Designing a minibinder for a Streptosporangiaceae 2'-5' RNA ligase family protein

Target sequence: MREQLPPRGESLDERFRKLKFLTDHWSRPAGPRAYYWYLSFGMSPQLRFLVKQCQESIAFPYYDLIPESGLHLTLDRVAYEGEVTPAHLRSIEAAATRALQDMAPFEISIGSLGGTSGALGFSASPATAIERVRDVLREATLSVCPNAPIKTSEFSPHVTVAYCNSARIPAAQIIEVVERLNKLPPVNVAVAGSVLVLLERRQRAYTWQEIFRIPCEPRHSWPPP

Starting binder, the first template: MTPEERRALVEFLAGDISDIPGATAADVKSVAESLFWDEADDEEVELLYEALLEEVLERARRR

Predicted starting complex, target first:
């Protein structure tokens, strides 16, 4: 029986509410280490408080909570480790720095929990502004590495706060918790630039090494949006 | 992932899904997608989904 695809534009919250069960995110074998672009944003007191409230409410045995140091927003994949040299990375840094030098600082909104059966995170909005940063960085990457393994899925920017560590967990309980938490107002944070990282999947955590950062420039130096 | 790794993962996951009453093809797709959250690759997701759905349906026929 062929099932009809979900409507385009369905939010992570809407998709999460339809789940019947949770799955073990860590079931997949770890892949090779890979370079990724992350969006750099401020960890304001308001965001720290929102994260704390949410993580306290979702602290079930079946969730591995992500510590503050592990909170991130992924923009794009750049290369698997071994596919690029240090010279490639320096060229990407130069291209990305040039491409971002005229980008004005902006804010994004973090809030509305949702996700998949294996992960729970906040949506980040507006997705279009974040996507513009991703597209600029993607073009810089491709100018140096035309075969870069960019992400091909629909772009849904998010900040993961927990990964499910167990199979066959009924979803009804966590759906109710998330519905209550989504009454909290979202938090605005400043975008501080972008970061290239080398990401590694550990047994039940992701860790990364920062390779370089490209900060935002003052607004008077950048063209208006 | 390699074909061998995918086959082993499918066997493991199909056991979990087959134990859940009323699981649908959409649930199977959601499982495949959940394993690639930040690492989404539509081709890898589709390969895993197709193999997993086939195995789940085969187990259902044997019951």
């Amino acid at each position: 029986m062929r099932e009809q695809l979900p409507p385009r534009g369905e939010s992570l919250d809407e998709r999460f509410r339809k789940l019947k069960f949770l799955t073990d995110h860590w079931s997949r074998p770890a892949g090779p280490r890979a370079y990724y672009w992350y969006l750099s944003f401020g960890m304001s007191p308001q965001l720290r408080f929102l994260v704390k409230q949410c993580q306290e409410s979702i602290a079930f045995p079946y969730y591995d909570l992500i510590p503050e140091s592990g909170l991130h927003l992924t923009l794009d994949r750049v290369a698997y480790e071994g596919e690029v040299t240090p010279a490639h990375l320096r060229s990407i840094e130069a291209a990305a720095t040039r491409a971002l030098q005229d980008m004005a600082p902006f804010e994004i909104s973090i809030g509305s929990l949702g996700g998949t059966s294996g992960a729970l995170g906040f949506s980040a909005s507006p997705a279009t502004a974040i996507e513009r940063v991703r597209d600029v960085l993607r073009e810089a990457t491709l100018s140096v590495c035309p075969n870069a393994p960019i992400k091909t899925s629909e772009f849904s920017p998010h900040v993961t706060v927990a990964y499910c560590n167990s199979a066959r967990i009924p979803a009804a309980q966590i759906i109710e918790v998330v519905e209550r938490l989504n009454k909290l107002p979202p938090v605005n944070v400043a975008v501080a630039g972008s970061v290239l990282v080398l990401l590694e999947r550990r047994q039940r955590a992701y860790t990364w090494q920062e390779i370089f950062r490209i900060p935002c420039e003052p607004r008077h130096s950048w063209p208006p949006p | 992932m390699t074909p061998e790794e995918r086959r082993a993962l499918v066997e493991f996951l199909a056991g979990d899904i087959s134990d859940i009453p009323g699981a649908t093809a959409a649930d199977v797709k959601s499982v495949a997608e959940s394993l690639f959250w930040d690492e989404a690759d539509d081709e890898e997701v589709e390969l895993l989904y197709e193999a997993l759905l086939e195995e789940v349906l085969e187990r259902a026929r044997r019951r």

All structures and binding effects described here come from computation and would have to be confirmed by experiment.

1. What does S30D do in the binder's second helix? Prediction: a large gain in binding. Serine only grazes target L19 and S117. Aspartate forms a salt bridge with target R15, rests against T116 and hydrogen-bonds to the side chain and backbone of S117. Its carboxylate appears well matched to a site offering a positive charge beside hydrogen-bond donors. This mutant becomes the template.

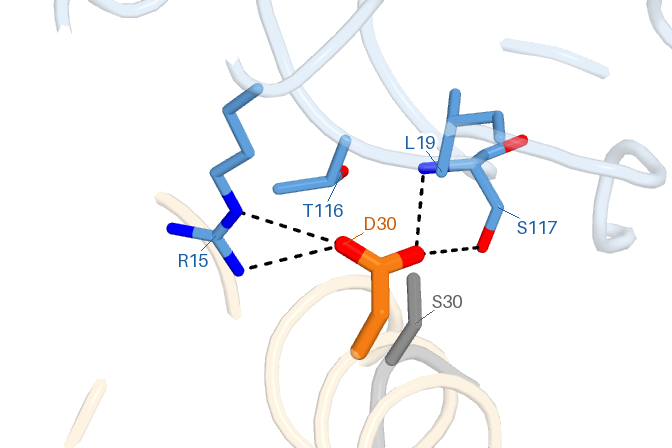
S30D, with the old side chain in gray, the new one in orange and target R15, L19, T116 and S117 in blue. Here and below, any dashes link polar atoms that lie close in one sampled model; the text follows the consensus of the predictions, so the two can differ.

2. How does S34N, one helical turn along, affect binding? Prediction: the loss is large. Serine hydrogen-bonds to target S117 and, through its backbone, to H25. Asparagine trades these for a hydrogen bond to target R15, while binder D30 loses its salt bridge to that arginine. The longer side chain may disturb the polar network around it. The template keeps S34.

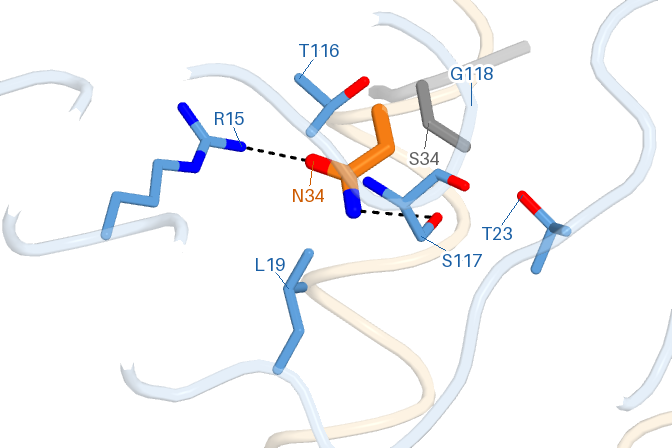
S34N among target R15, T116, S117 and G118.

3. What follows from L35Q, near the end of the second helix? Prediction: binding stays about level. Leucine lies against target H25 and R28, with a backbone hydrogen bond to R28. Glutamine gives up H25 but keeps the R28 contacts and bonds to the target backbone at D24 and R28. These additions may offset the hydrogen bonds lost between binder D30 and target S117. L35 stays.

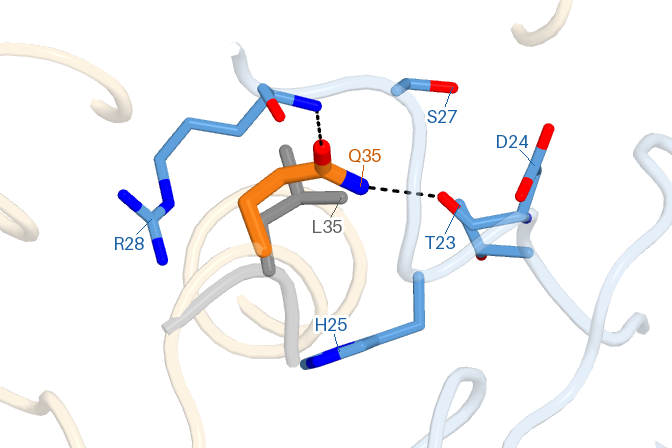
L35Q beside target D24, H25 and R28.

4. How does D38Y fare in the loop after the second helix? Prediction: a large loss results. Aspartate hydrogen-bonds to target H72, T74 and H158. Tyrosine retains the backbone bond to target K151 and touches Y206, but leaves that polar cluster behind. A bulky ring seems a poor replacement for a compact hydrogen-bond acceptor here, and the template keeps D38.

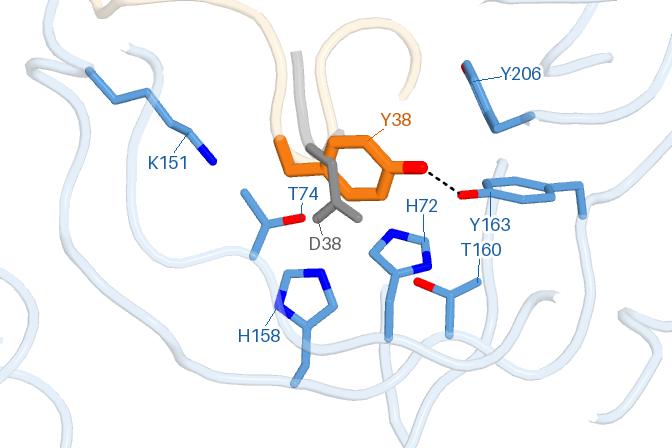
D38Y with target H72, T74, K151, H158 and Y206.

5. What does reversing a charge with D42R do in the third helix? Prediction: no appreciable change. Aspartate hydrogen-bonds to target T152 and the backbone of S153. Arginine loses these side-chain bonds but still lies against T152 and keeps its own backbone bond to it. Negative charge therefore seems dispensable here on this template. The substitution is not carried forward.

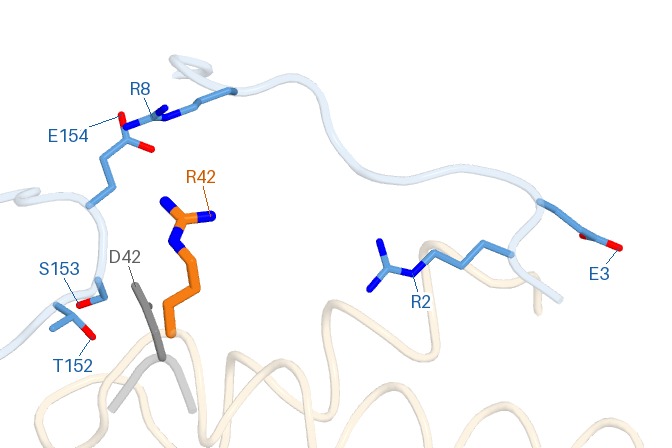
D42R near target T152, S153 and E154.

6. What is the effect of W37N, in the loop between the second and third helices? Prediction: a loss of binding. Tryptophan nestles among target L12, G115, T116, A119, H158 and Y163, and hydrogen-bonds to H158 and T160. Asparagine offers only a hydrogen bond to target Y163 and is probably too small to fill this pocket. W37 is retained.

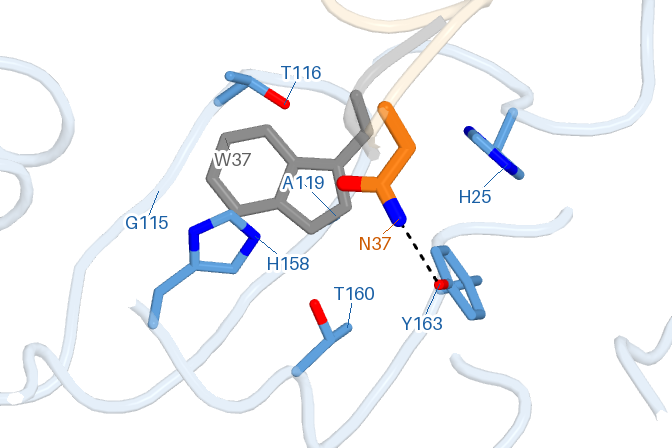
W37N with target T116, A119, H158, T160 and Y163.

7. What happens with L35G in the second helix? Prediction: this mutant shows a loss. The backbone hydrogen bond to target R28 survives, but glycine has no side chain to lay against H25 and R28. Since glutamine is tolerated, the likely cost is the missing bulk, or glycine's tendency to loosen a helix. The template is unchanged.

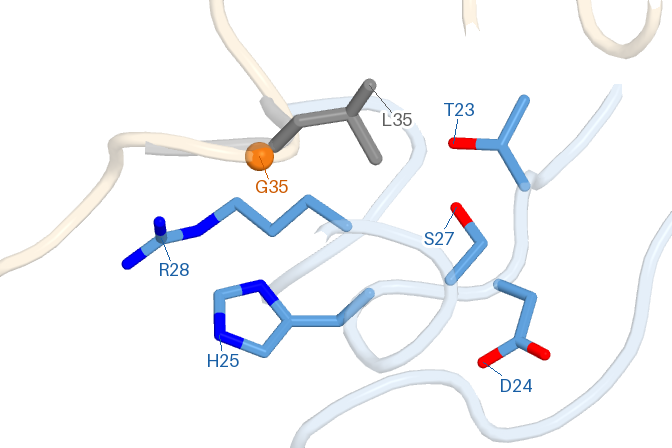
L35G alongside target T23, H25 and R28.

8. How does D30Y compare with the template? Prediction: binding suffers a large loss. Tyrosine touches target P6 and L19 in place of aspartate's salt bridge to R15 and hydrogen bonds to S117. Binder D38 also loses its bonds to target H72 and T74. The new nonpolar contact apparently cannot make up for the polar ones, so D30 stays.

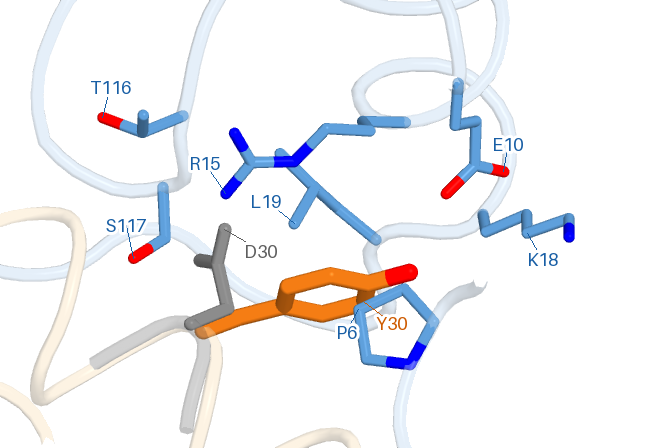
D30Y with target P6, R15, L19 and S117.

9. What does D30N do at the same position? Prediction: a loss. Asparagine is nearly the size of aspartate but uncharged, and it merely leans on target L19, without the links to R15, T116 and S117. The comparison suggests that charge helps hold this side chain in its hydrogen-bonding position. The template keeps aspartate.

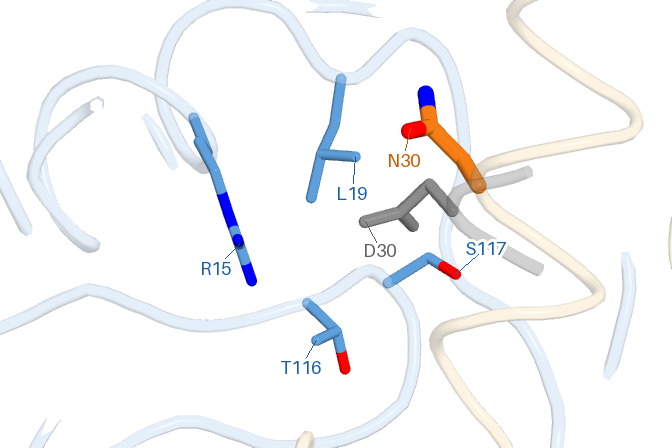
D30N beside target R15, L19, T116 and S117.

10. What comes of I20F, in the loop after the first helix? Prediction: a gain in binding. Isoleucine touches only target F21. Phenylalanine keeps that contact and extends to target R168 and P170, while binder I17 also meets F21. The broad ring probably covers this patch more fully. The template now carries S30D/I20F.

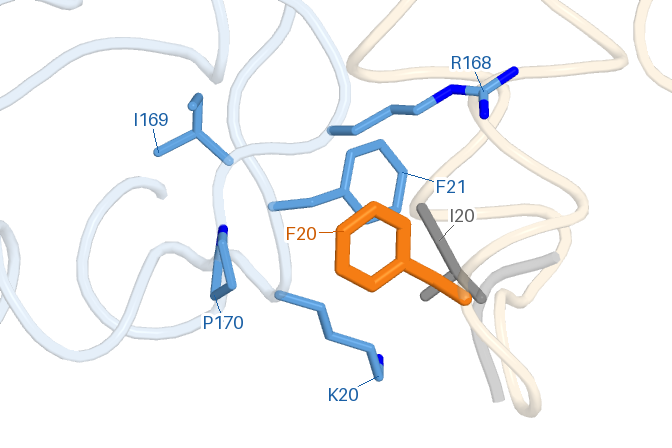
I20F with target F21, R168 and P170.

11. How does this template respond to W37M? Prediction: with a large loss. Methionine still touches target A119 and H158, but lacks tryptophan's contacts with L12, T116 and Y163 and its hydrogen bonds to H158 and T160. Hydrophobic character alone seems insufficient; taken with the asparagine mutant, this points to the size and shape of the indole ring. W37 stays.

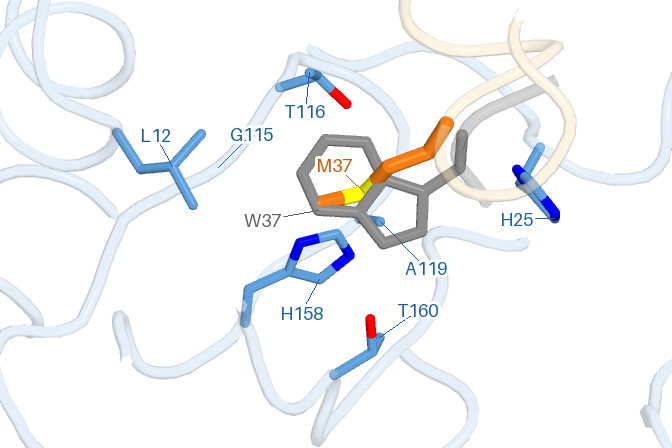
W37M among target L12, T116, A119, H158 and T160.

12. What does D30N do with binder F20 in place? Prediction: once more, a loss. The amide again settles against target L19 and gives up the salt bridge to R15 and the hydrogen bonds to S117. Binder F20 also slips away from target P170. The preference for aspartate holds on both templates, and D30 is kept.

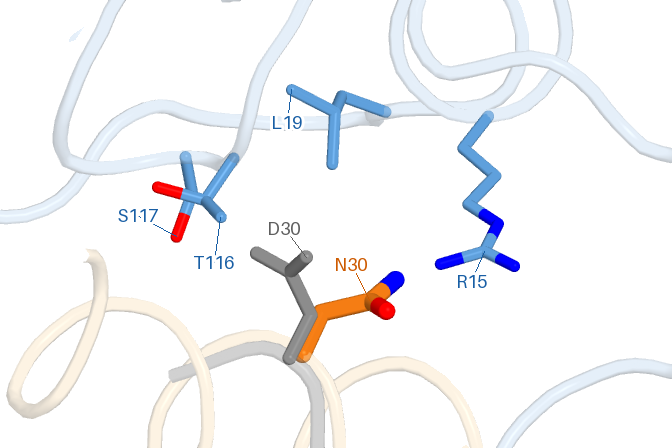
D30N with target R15, L19, T116 and S117.

13. What is the effect of L9N in the first helix? Prediction: a large loss follows. Leucine sits against target S27 and R28, whereas asparagine reaches only R28. Farther off, binder F20 loses target P170 and binder D38 loses its bond to target H72. The local change hardly explains so large an effect, though asparagine may also weaken the helix or its packing within the binder. L9 remains.

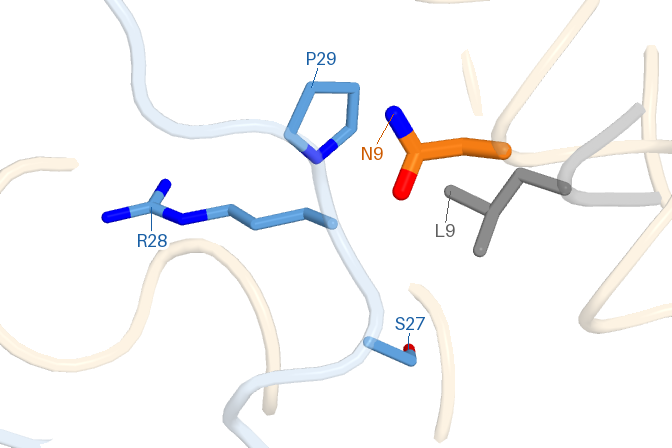
L9N next to target S27, R28 and P29.

14. How does L35W fare in the second helix? Prediction: the mutant takes a large loss. In the template, leucine fits against target T23, H25 and R28. The tryptophan mutant cannot be placed reliably on the target, so its contacts are unknown. The ring may be too big for a site that accepts leucine or glutamine, but that is conjecture. The template keeps L35.

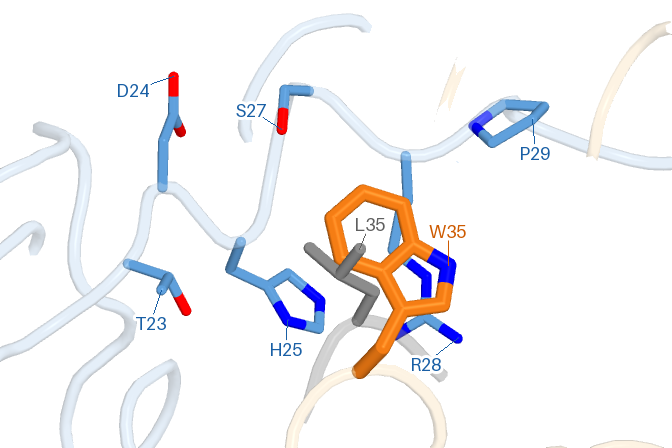
L35W with target T23, H25 and R28.

15. What happens when D30E lengthens the acidic side chain? Prediction: a loss of binding. Glutamate preserves the salt bridge to target R15 and the bond to the S117 backbone, and adds contact with L19, but misses the S117 side chain. Binder D38 also exchanges its bonds to target H72 and T74 for one to Y163. Length appears to matter along with charge, and D30 stays.

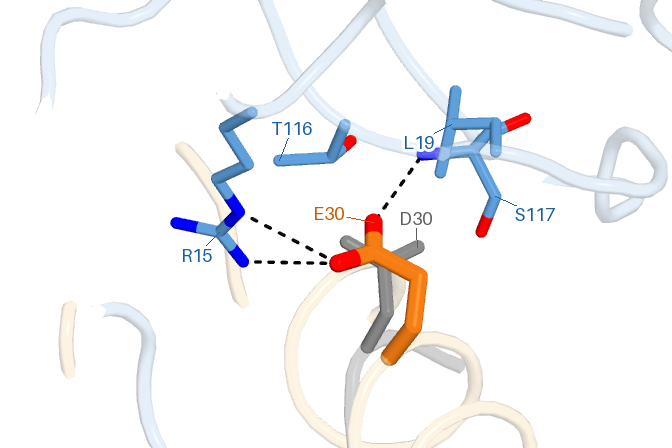
D30E near target R15, L19, T116 and S117.

16. What does A40P do in the loop before the third helix? Prediction: it brings a gain. Alanine contributes only a backbone hydrogen bond to target R77. Proline keeps it and sets its ring against target Y36 and T74, perhaps also stiffening the loop. Nearby, binder S34 gains bonds to target T116 and the G118 backbone, although binder W37 loses its links to target T160 and Y163. The template becomes S30D/I20F/A40P.

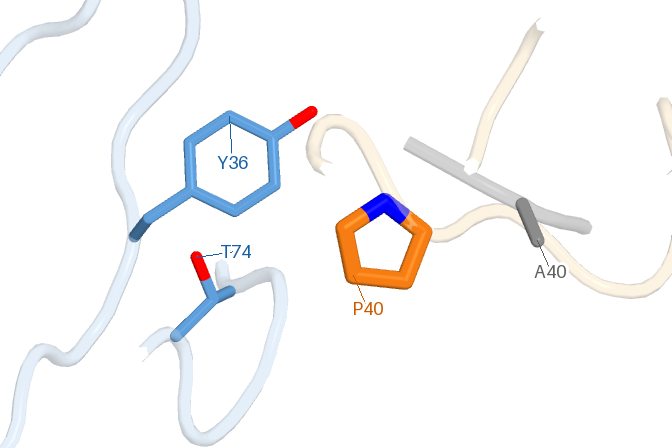
A40P beside target Y36 and T74.

17. How does F20M compare, in the loop after the first helix? Prediction: binding is essentially unchanged. Methionine maintains phenylalanine's contacts with target F21 and R168 but not P170, and binder G15 adds a backbone hydrogen bond to target R168. A long nonpolar side chain seems to serve about as well as an aromatic one. The template retains F20.

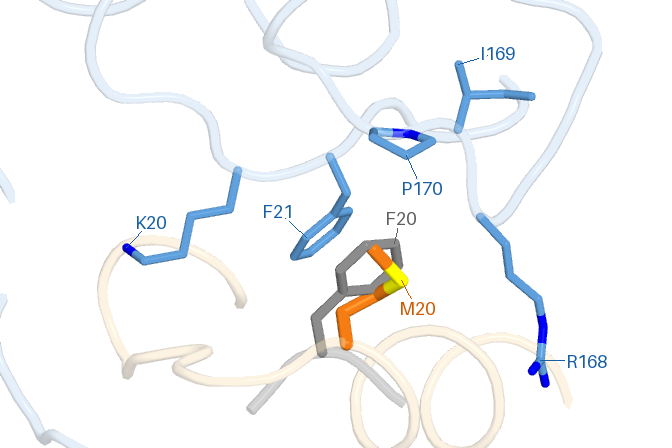
F20M with target F21, R168 and P170.

18. What follows from D42S in the third helix? Prediction: a large loss. Here aspartate lies against target K151 and hydrogen-bonds to S153; serine instead bonds to T152 and touches S153. Binder S34 loses its bonds to target T116 and G118. These shifts do not clearly account for the size of the loss, and charge alone is a doubtful cause, since arginine is tolerated on an earlier template. D42 stays.

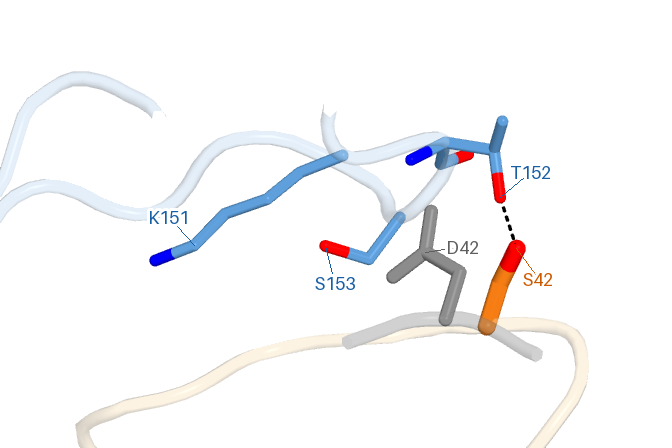
D42S near target K151, T152 and S153.

The best design in the series is S30D/I20F/A40P, with a confidently modelled interface and a large predicted gain over the starting binder.

Its sequence: MTPEERRALVEFLAGDISDFPGATAADVKDVAESLFWDEPDDEEVELLYEALLEEVLERARRR

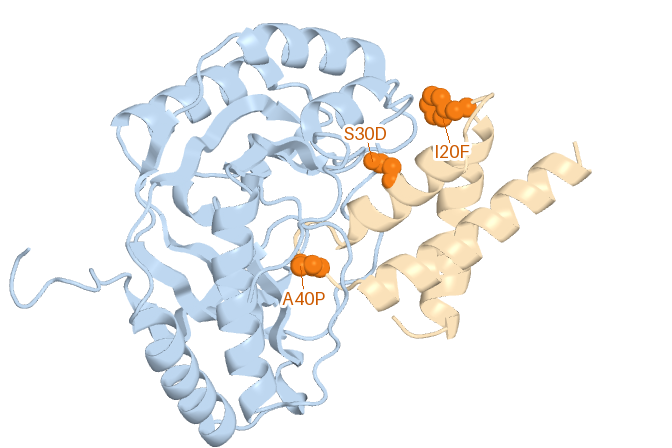
The whole final complex, with the target in pale blue, the binder in pale orange and the S30D/I20F/A40P side chains as orange spheres.

What does this target want from a binder? The predictions favor an interface centered on the binder's second helix and the loop after it. Binder position 30 does best with aspartate, short and negatively charged, facing target R15 and S117; serine, asparagine, glutamate and tyrosine all fall behind. Binder W37 supplies a large ring for the pocket formed by target L12, T116, A119 and H158. Compact polar side chains are favored around it, with binder S34 near target T116 and binder D38 among target H72, H158, T160 and Y163.

Outside this center, the predictions favor phenylalanine or methionine at binder position 20, spanning target F21 and R168, and proline at binder position 40, against target Y36 and T74. The target loop around R28 is suited by leucine at binder position 9 and a medium-sized side chain, leucine or glutamine, at 35. Binder position 42 accepts aspartate or, on the template tested, arginine.

The changes to avoid on the binder, judging by their predicted losses, are removing the charge or adding length at 30, shrinking W37, enlarging S34 to asparagine or D38 to tyrosine, placing glycine or tryptophan at 35, and introducing asparagine at 9 or serine at 42.